# Fitting a minibinder to an Actinomycetota cyclase

The binder covers a largely hydrophobic surface on a cyclase from Actinomycetota: a helical stretch rich in aliphatic and aromatic side chains, together with neighbouring strands and loops and a few arginines.

Target sequence: MPTSFAVTTRTTASVEDLFDASLSIDHHLESMRSSGERAVAGVTSGTIGLGESVTWRARHFGIRFTMTSRITALDRPHRFVDEQTRGPFRSFRHEHVFRSEGTRTVMVDTLTVESPTLGVPAFGTLVERLILVPYLRRLIRQRNAHLVAAVAPTPPAASSS

The 78-residue minibinder meets this surface with its first two helices and adjoining loops.

Starting binder: MKETKEEKEDKIEFAKFVLNFLEKGAKALNGEGELPFLDEEDDDEFQSLIEFAARNMDYISPELAERARRLYERVRRR

Co-folded model of the target and the binder:
């Protein structure tokens, strides 16, 4: 039973800049430094495009995971989708949507995730609700804060004069 | 419909992740570490998840089920 959730980010960065940064393998790795994430196969640096794949290796709660994702839809600069093709989830889909609202950009990340079978269905449902959703939501917020910072105009440094 | 060796290993690794998370979460709720997205409102549901783990991980691994049972006993005594 897949579980879905969304994270909404609002910023003054342009739609195009934020969209392009979201496809950067390098920005993703920088945003996930705390998990030791590495790109070990596929598009391992630069920008990933439609139909391309990347294999990630990261450590979460002491366990090393390997996951391969592929870009299955891409409509620049409005939308793209990545989906797990191999990894720890039964299924994983991440939709990225970008739009303008006045002078701001709104980015909506919708994740749909399903844990592997761990016995009875109620256990998998609780794992999704109590572990996967809050943990993934935190990781997406961390990634998005990095993306916004990387593409936003640098604020004036505080003058120390 | 038999699982492949890879599928069984993936489930074991995922179950280890769940237990490592639960062990760290239990410590954080007792003030013994950090799991910053948990709060006091999750205590009852979190204890229920530990109880589910204690009852359901034999399907995956007897060793992990024993870890889960020991964790449940520690948390239940609070």
């Amino acid at each position: 039973m897949p579980t879905s959730f969304a994270v909404t980010t609002r910023t003054t960065a342009s739609v195009e800049d934020l969209f392009d940064a979201s496809l950067s393998i390098d920005h993703h790795l920088e945003s996930m430094r705390s998990s030791g994430e590495r790109a070990v196969a596929g598009v391992t640096s630069g920008t990933i495009g439609l139909g391309e794949s990347v294999t990630w290796r990261a450590r979460h709660f002491g366990i090393r995971f390997t996951m391969t994702s592929r870009i299955t839809a891409l409509d620049r600069p409005h939308r793209f989708v990545d989906e797990q093709t191999r990894g720890p989830f039964r299924s994983f889909r991440h939709e990225h949507v970008f739009r303008s609202e006045g002078t701001r950009t709104v980015m909506v990340d919708t994740l749909t995730v399903e844990s592997p079978t761990l016995g009875v269905p109620a256990f998998g449902t609780l794992v999704e609700r109590l572990i996967l959703v809050p943990y993934l939501r935190r990781l997406i917020r961390q990634r998005n804060a990095h993306l916004v910072a990387a593409v936003a105009p640098t604020p004036p440094a505080a003058s120390s004069s | 419909m038999k699982e492949t060796k890879e599928e069984k290993e993936d489930k074991i690794e995922f179950a280890k992740f769940v237990l490592n998370f639960l062990e760290k979460g239990a410590k954080a709720l007792n003030g013994e570490g950090e799991l910053p997205f948990l709060d006091e409102e999750d205590d009852d549901e979190f204890q229920s998840l530990i109880e589910f783990a204690a009852r359901n991980m034999d399907y995956i691994s007897p060793e992990l089920a024993e870890r889960a049972r020991r964790l449940y006993e520690r948390v239940r005594r609070r």

All structures and outcomes here come from computational prediction, and none has been measured. Each design alters the template, the best binder so far. Residues belong to the binder unless labelled as the target's.

## Design 1

Q: What do Asp10Tyr in helix 1 and Gln47Leu in helix 2 do?

A: The design ranks higher and becomes the template. Asp10 had no lasting contact, whereas Tyr10 lies against target Gly87 and Pro88, a loop surface that plausibly suits a flat ring. Position 47 stays off the interface, though its contribution cannot be separated out.

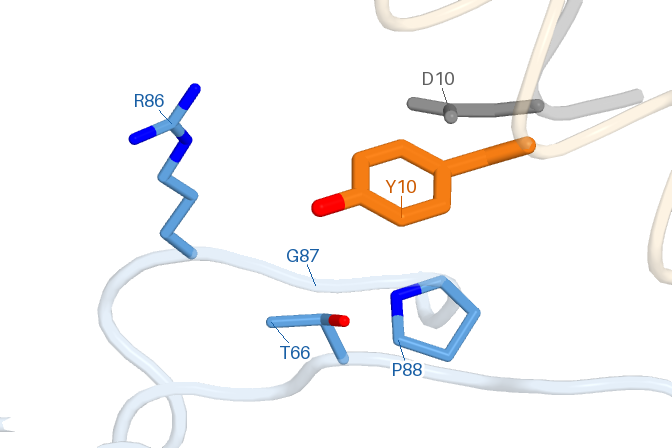
Asp10Tyr beside target Thr66, Arg86, Gly87 and Pro88, with the old side chain gray, the new one orange and target residues blue. Here and below, any dashes link polar atoms that lie close in one sampled model; a bond that most other predictions lack is treated as absent in the text.

## Design 2

Q: How do Pro36Val, in a loop, and Leu49Phe, in helix 2, fare?

A: Predicted affinity is far lower. Phe49 meets the same target residues as leucine did: Phe123, Leu126, Val127, Leu130 and Ile131. However, Ala53 and Asn56 lose target Phe123, suggesting that the bulkier ring props helix 2 away. Val36 only grazes target Arg138.

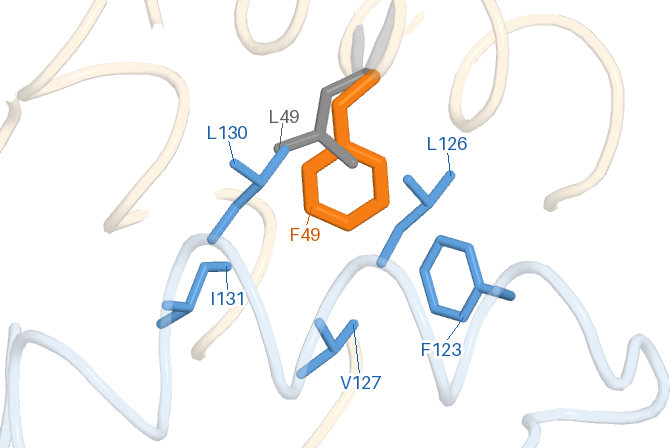
Leu49Phe among target Phe123, Leu126, Val127, Leu130 and Ile131.

## Design 3

Q: What if Leu49Phe comes with Leu22Phe in helix 1?

A: This ranks far worse. Both leucines touched target Ile131, so two rings may crowd that spot. The binder cannot be placed reliably, which leaves this a guess.

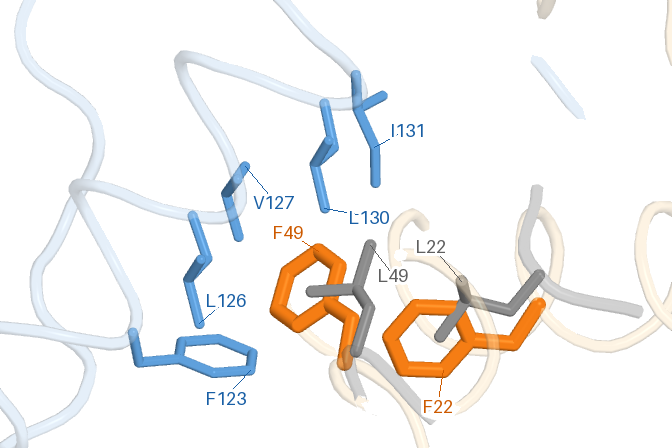
Leu49Phe and Leu22Phe with target Phe123, Leu126, Val127, Leu130 and Ile131.

## Design 4

Q: What follows from Phe14Leu in helix 1 and Glu34Asp in a loop?

A: The pair is predicted to be very damaging. Phe14 spanned target Ser115, Pro116, Leu118 and Val127; the smaller leucine reaches only the target's Pro116 and Leu118. Position 34 has no lasting contact either way, so lost packing is the likelier cause.

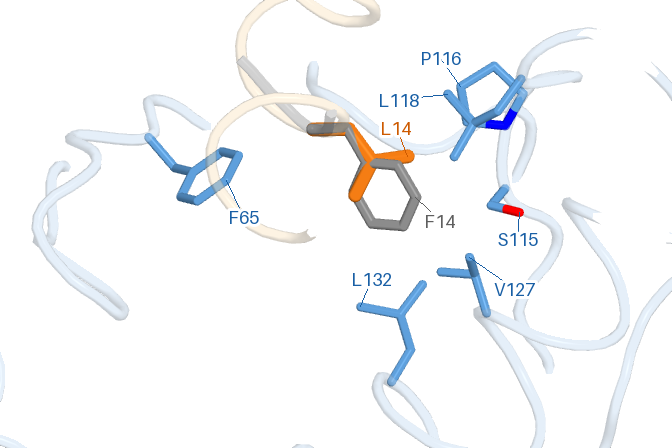
Phe14Leu near target Ser115, Pro116, Leu118 and Val127.

## Design 5

Q: Where does the binder rank with Lys11Tyr and Asn20Phe in helix 1, plus Leu49Phe?

A: Far lower, and its placement is uncertain. Lys11 and Asn20 had hydrogen bonded to the backbone of target Thr117 and Phe61, respectively. Replacing them may matter, but all three designs containing Phe49 fall sharply, which casts suspicion on that ring.

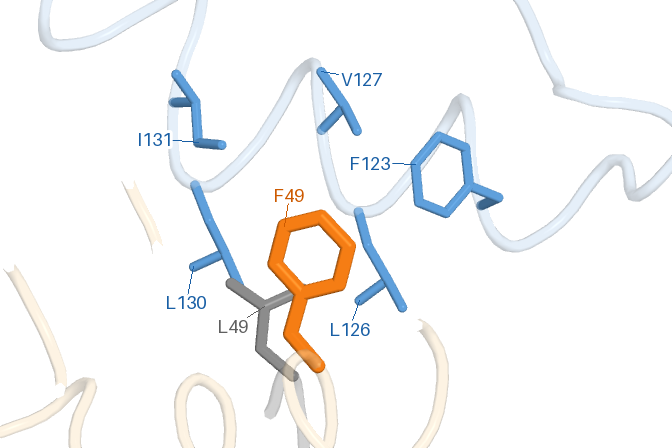
Leu49Phe with target Phe123, Leu126, Val127, Leu130 and Ile131.

## Design 6

Q: What about Leu22Lys with the loop substitution Leu38Phe?

A: Predicted affinity drops steeply. Leu22 rested on target Ile131 and Leu38 on target Pro134. A charge in such nonpolar surroundings could be costly, but no dependable bound structure is available to check this.

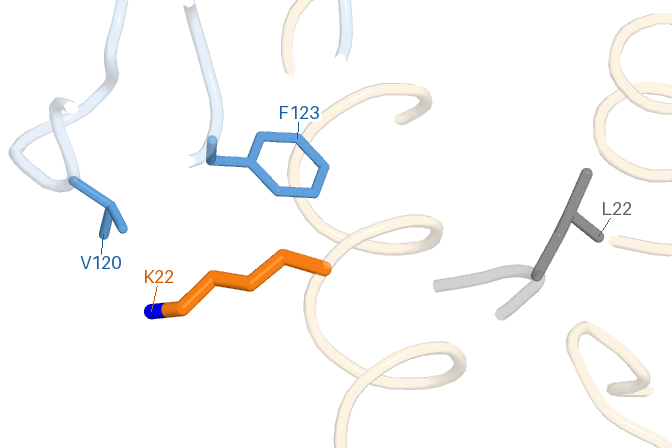
Leu22Lys with target Val120 and Phe123, the old binder laid onto the new pose.

## Design 7

Q: How does the ranking respond to Phe52Leu in helix 2 and Tyr59Lys in the following loop?

A: The design ranks better, and both substitutions join the template. Phe52 covered target Val120, Ala122, Phe123 and Leu126; leucine keeps only target Ala122 and Phe123. Lys59 brushes target Leu118 and Val120, where tyrosine had no lasting contact. Tyr10 also gains a hydrogen bond to the backbone of target Thr66, so the binder may settle better overall.

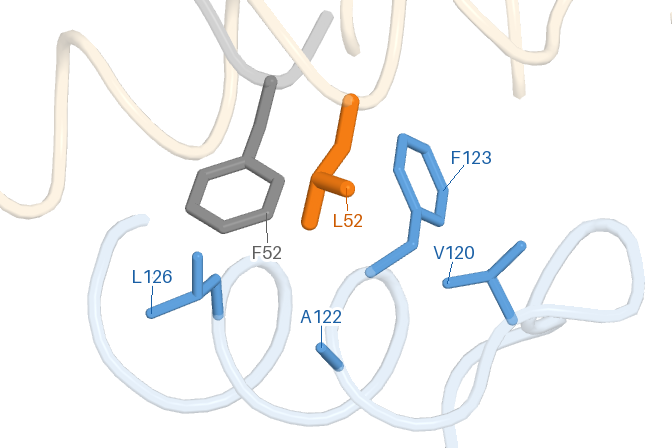
Phe52Leu beside target Val120, Ala122, Phe123 and Leu126.

## Design 8

Q: What happens with Asp42Thr in a loop, and Phe46Asn and Leu52Val in helix 2?

A: They rank far worse. Position 42 lets go of target Leu130, and the shorter Val52 loses target Ala122. Position 46 still skims target Leu130. Asparagine and valine both favor helices less than the residues they replace, so helix 2 may also suffer.

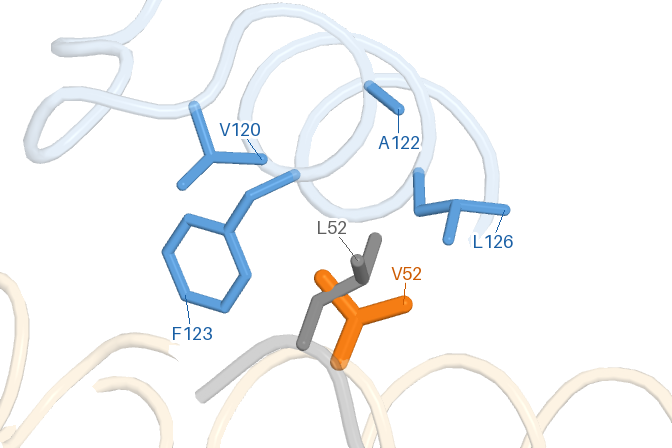
Leu52Val beside target Val120, Ala122, Phe123 and Leu126.

## Design 9

Q: What is the effect of Tyr10Asn with Asp39Lys in a loop?

A: The ranking hardly moves, and the template stays. Asn10 gives up the hydrogen bond and ring packing, merely brushing target Gly87, while position 39 remains off the interface. Tyrosine's contacts therefore seem dispensable here.

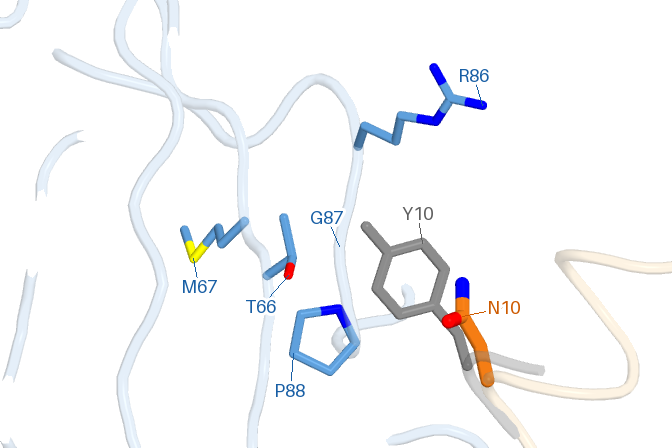
Tyr10Asn near target Thr66, Gly87 and Pro88.

## Design 10

Q: What if Tyr10Asp and Leu52Phe restore two starting residues?

A: Predicted affinity is far lower. Asp10 trades tyrosine's contacts for a salt bridge with target Arg86, and Phe52 regains target Val120 and Leu126. Meanwhile Val18 loses target Phe123 and Glu45 loses target Leu126. Local gains may come at the expense of overall fit, and either substitution could be responsible.

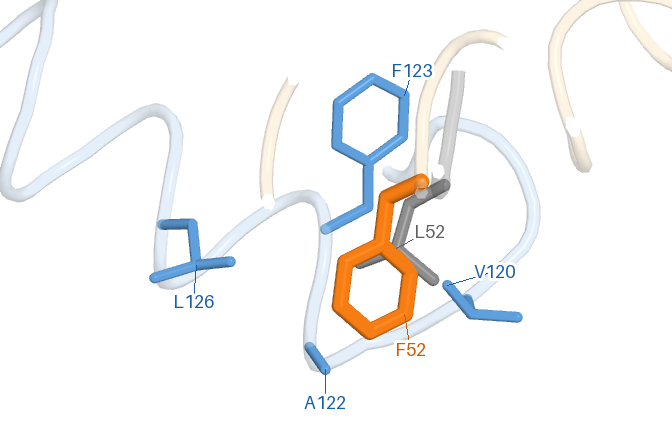
Leu52Phe with target Val120, Ala122, Phe123 and Leu126.

## Design 11

Q: How do Phe37Met, in a loop, and Glu45Ile, in helix 2, compare with the template?

A: They are predicted to be tolerated, but are not kept. Flexible Met37 retains target Pro134 and Tyr135 and adds target Phe61 and Arg138. Ile45 preserves packing against target Leu126 and Leu130 but loses the salt bridge to target Arg129. Either that bridge matters little or the effects cancel.

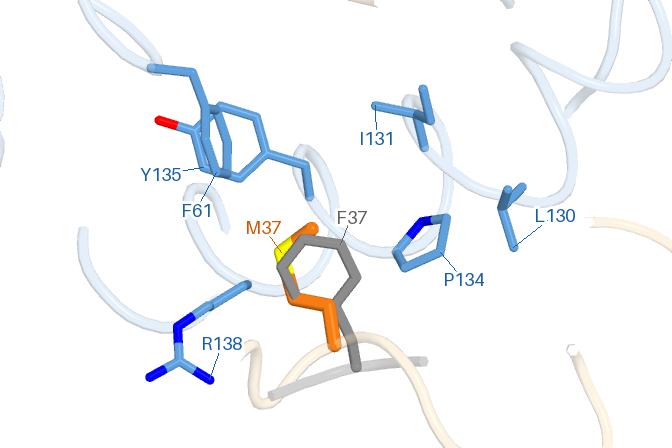
Phe37Met among target Phe61, Pro134, Tyr135 and Arg138.

## Design 12

Q: What comes of Phe17Leu in helix 1 and Ile60Val in a loop?

A: The design ranks about level, leaving the template in place. Phe17 touched target His60, Phe61, Ile63, Phe65, Ile131 and Leu132; leucine keeps just the two phenylalanines. Val60 loosens from target Leu118. The contacts do not explain why these losses cost so little.

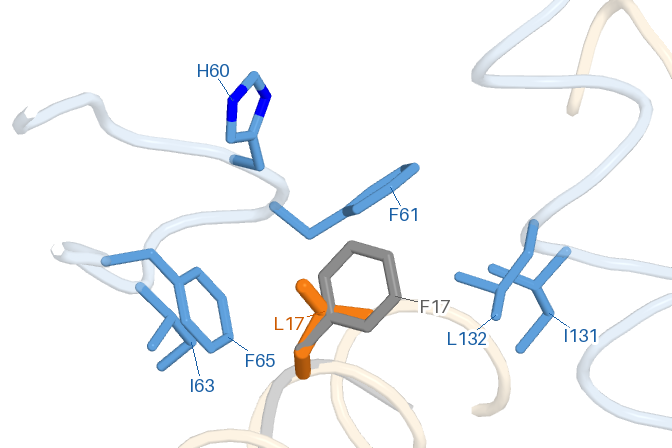
Phe17Leu among target His60, Phe61, Ile63, Phe65, Ile131 and Leu132.

## Design 13

Q: What do Glu45Ala and Asn56Thr, both in helix 2, do to predicted affinity?

A: It stays about the same, so neither is adopted. Ala45 keeps target Leu130 but loses target Leu126 and the salt bridge, which again looks optional. Thr56 may compensate, adding target Leu118 and Phe123 to the existing contact with target Val120.

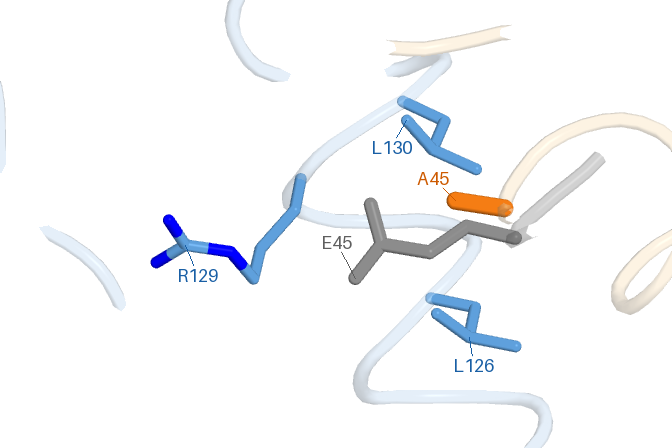
Glu45Ala beside target Leu126, Arg129 and Leu130.

## Design 14

Q: And Asn20Val with Phe46Val?

A: These are predicted to be neutral, and the template stands. Val20 cannot make asparagine's hydrogen bond to the backbone of target Phe61, but still leans on that residue, which may suffice. Position 46 only skims target Leu130 with either side chain.

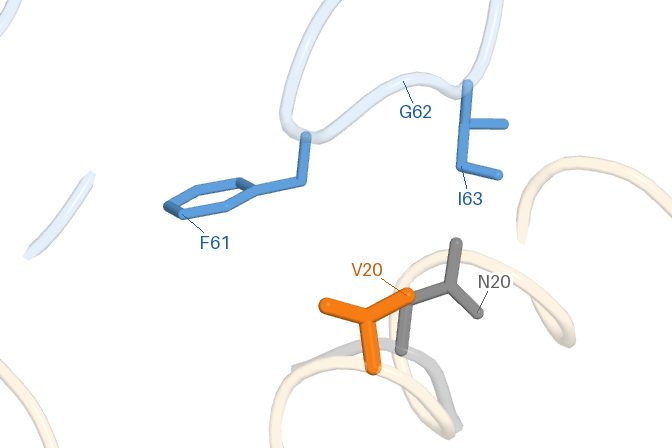
Asn20Val near target Phe61, Gly62 and Ile63.

## Design 15

Q: Where do Tyr10Arg and Phe17Val place the binder?

A: Far below the template. Arg10 stays against target Gly87 and Pro88 but loses target Thr66. Val17 keeps target Phe61, Ile63 and Phe65 while losing target His60, Ile131 and Leu132. Similar losses were tolerated in designs 9 and 12, so the cause may be their combination, the new charge or valine's poor fit to a helix.

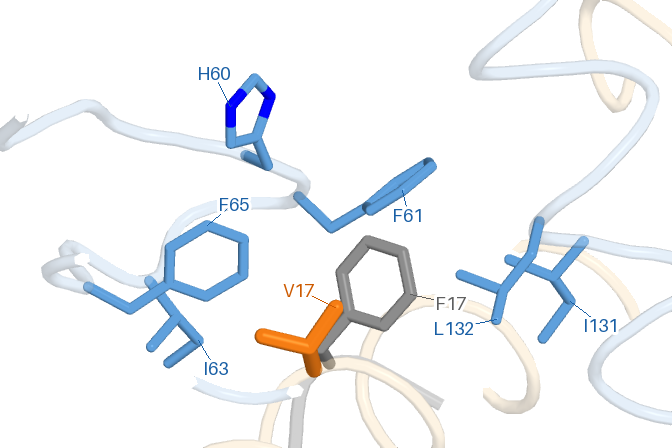
Phe17Val among target His60, Phe61, Ile63, Phe65, Ile131 and Leu132.

## Design 16

Q: How does Phe17Tyr fare alongside Ser48Asp and Ala53Arg in helix 2?

A: The trio is predicted to be severely damaging, with no trustworthy placement. It adds a hydroxyl at a largely hydrophobic site, and charges where Ser48 and Ala53 grazed target Leu126 and Phe123, respectively. Burying any of these polar groups could be costly.

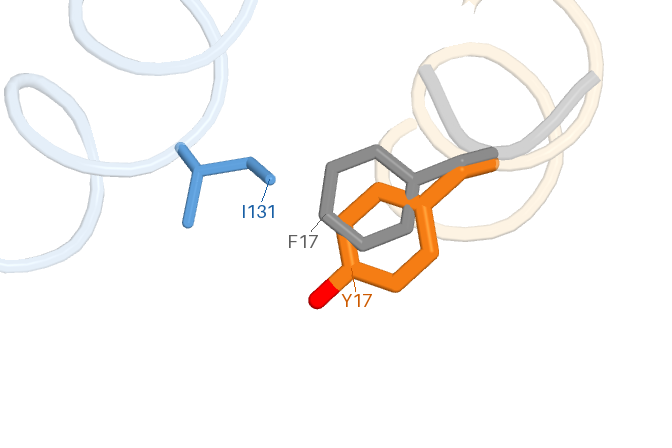
Phe17Tyr with target Ile131, the old binder laid onto the new pose.

## Design 17

Q: What results from Glu13Met in helix 1 and Leu49Met?

A: The design ranks lower. Met13 keeps target Phe65 and adds target Ile63, while Met49 exchanges target Phe123 for target Ile131. Tyr10 also loses its hydrogen bond. Branched leucine may fit this patch better than methionine or phenylalanine, although position 49 never changes alone.

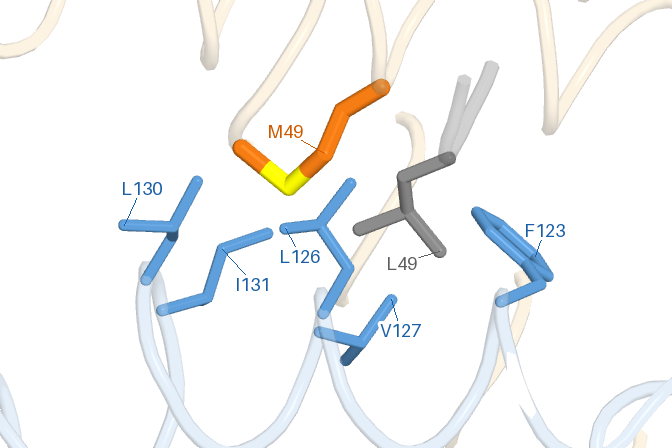
Leu49Met among target Phe123, Leu126, Val127, Leu130 and Ile131.

## Design 18

Q: What about Lys24Ala in helix 1 with Pro36Asp?

A: Predicted affinity is essentially unchanged, and neither is carried forward. Ala24 nearly loses lysine's contact with target Phe61, suggesting that it is peripheral. Asp36, like proline, only grazes target Arg138, forming no salt bridge despite the opposite charge.

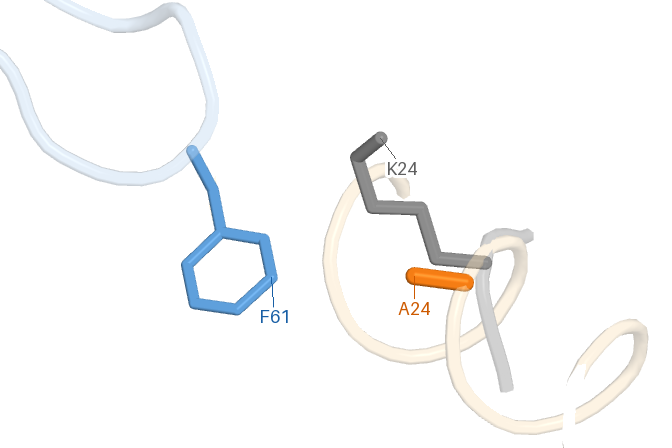
Lys24Ala beside target Phe61.

## Design 19

Q: What happens with Ala15Leu in helix 1 and the loop substitutions Leu35Phe and Asp42Asn?

A: The design ranks higher and becomes the template. Leu15 reaches target Leu118, where alanine had no lasting contact. Phe35 offers a ring to target Phe61, which leucine also touched, and Asn42 meets target Leu130 without aspartate's charge. Each plausibly suits a nonpolar partner, but none can be credited alone.

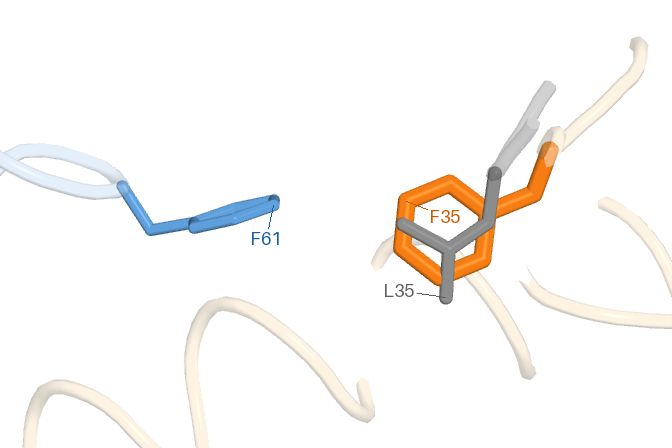
Leu35Phe beside target Phe61.

## The resulting binder

Design 19 is the best overall and ranks far above the start, with a confidently predicted interface. It carries Asp10Tyr, Ala15Leu, Leu35Phe, Asp42Asn, Gln47Leu, Phe52Leu and Tyr59Lys.

Final sequence: MKETKEEKEYKIEFLKFVLNFLEKGAKALNGEGEFPFLDEENDDEFLSLIELAARNMDKISPELAERARRLYERVRRR

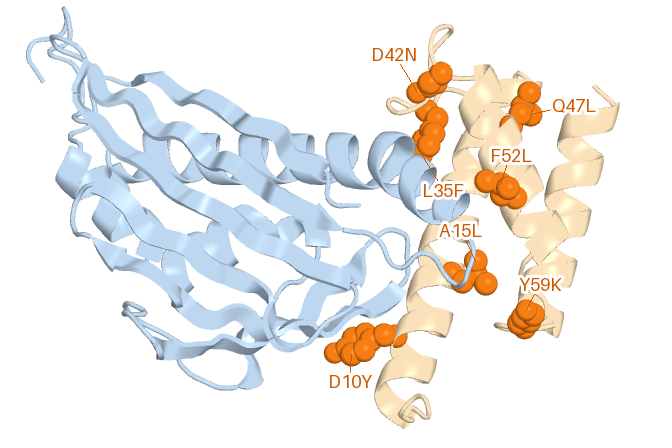
The final complex, with the target pale blue, the binder pale orange and side chains that differ from the start as orange spheres.

## What this target wants

The predictions favor hydrophobic side chains of well-matched size, though these preferences are inferred from grouped substitutions. The interface appears to rest on aromatic Phe14 against target Pro116 and Val127, phenylalanine or leucine at 17 against target Phe61 and Phe65, and Leu49 on the target's helical patch from Phe123 to Ile131. Val18 and Phe21 add packing but were never varied.

Around this centre, the favored designs carry leucine at 15 and 52, phenylalanine at 35 and asparagine at 42. Position 10 does best uncharged, as tyrosine or asparagine. The salt bridge at 45 and the hydrogen bond at 20 appear replaceable.

The predictions disfavor designs with phenylalanine or methionine at 49, leucine at 14, valine or tyrosine at 17, valine or phenylalanine at 52, and lysine or phenylalanine at 22. On this surface, predicted affinity seems to depend more on how well a side chain fits than on how many residues it touches.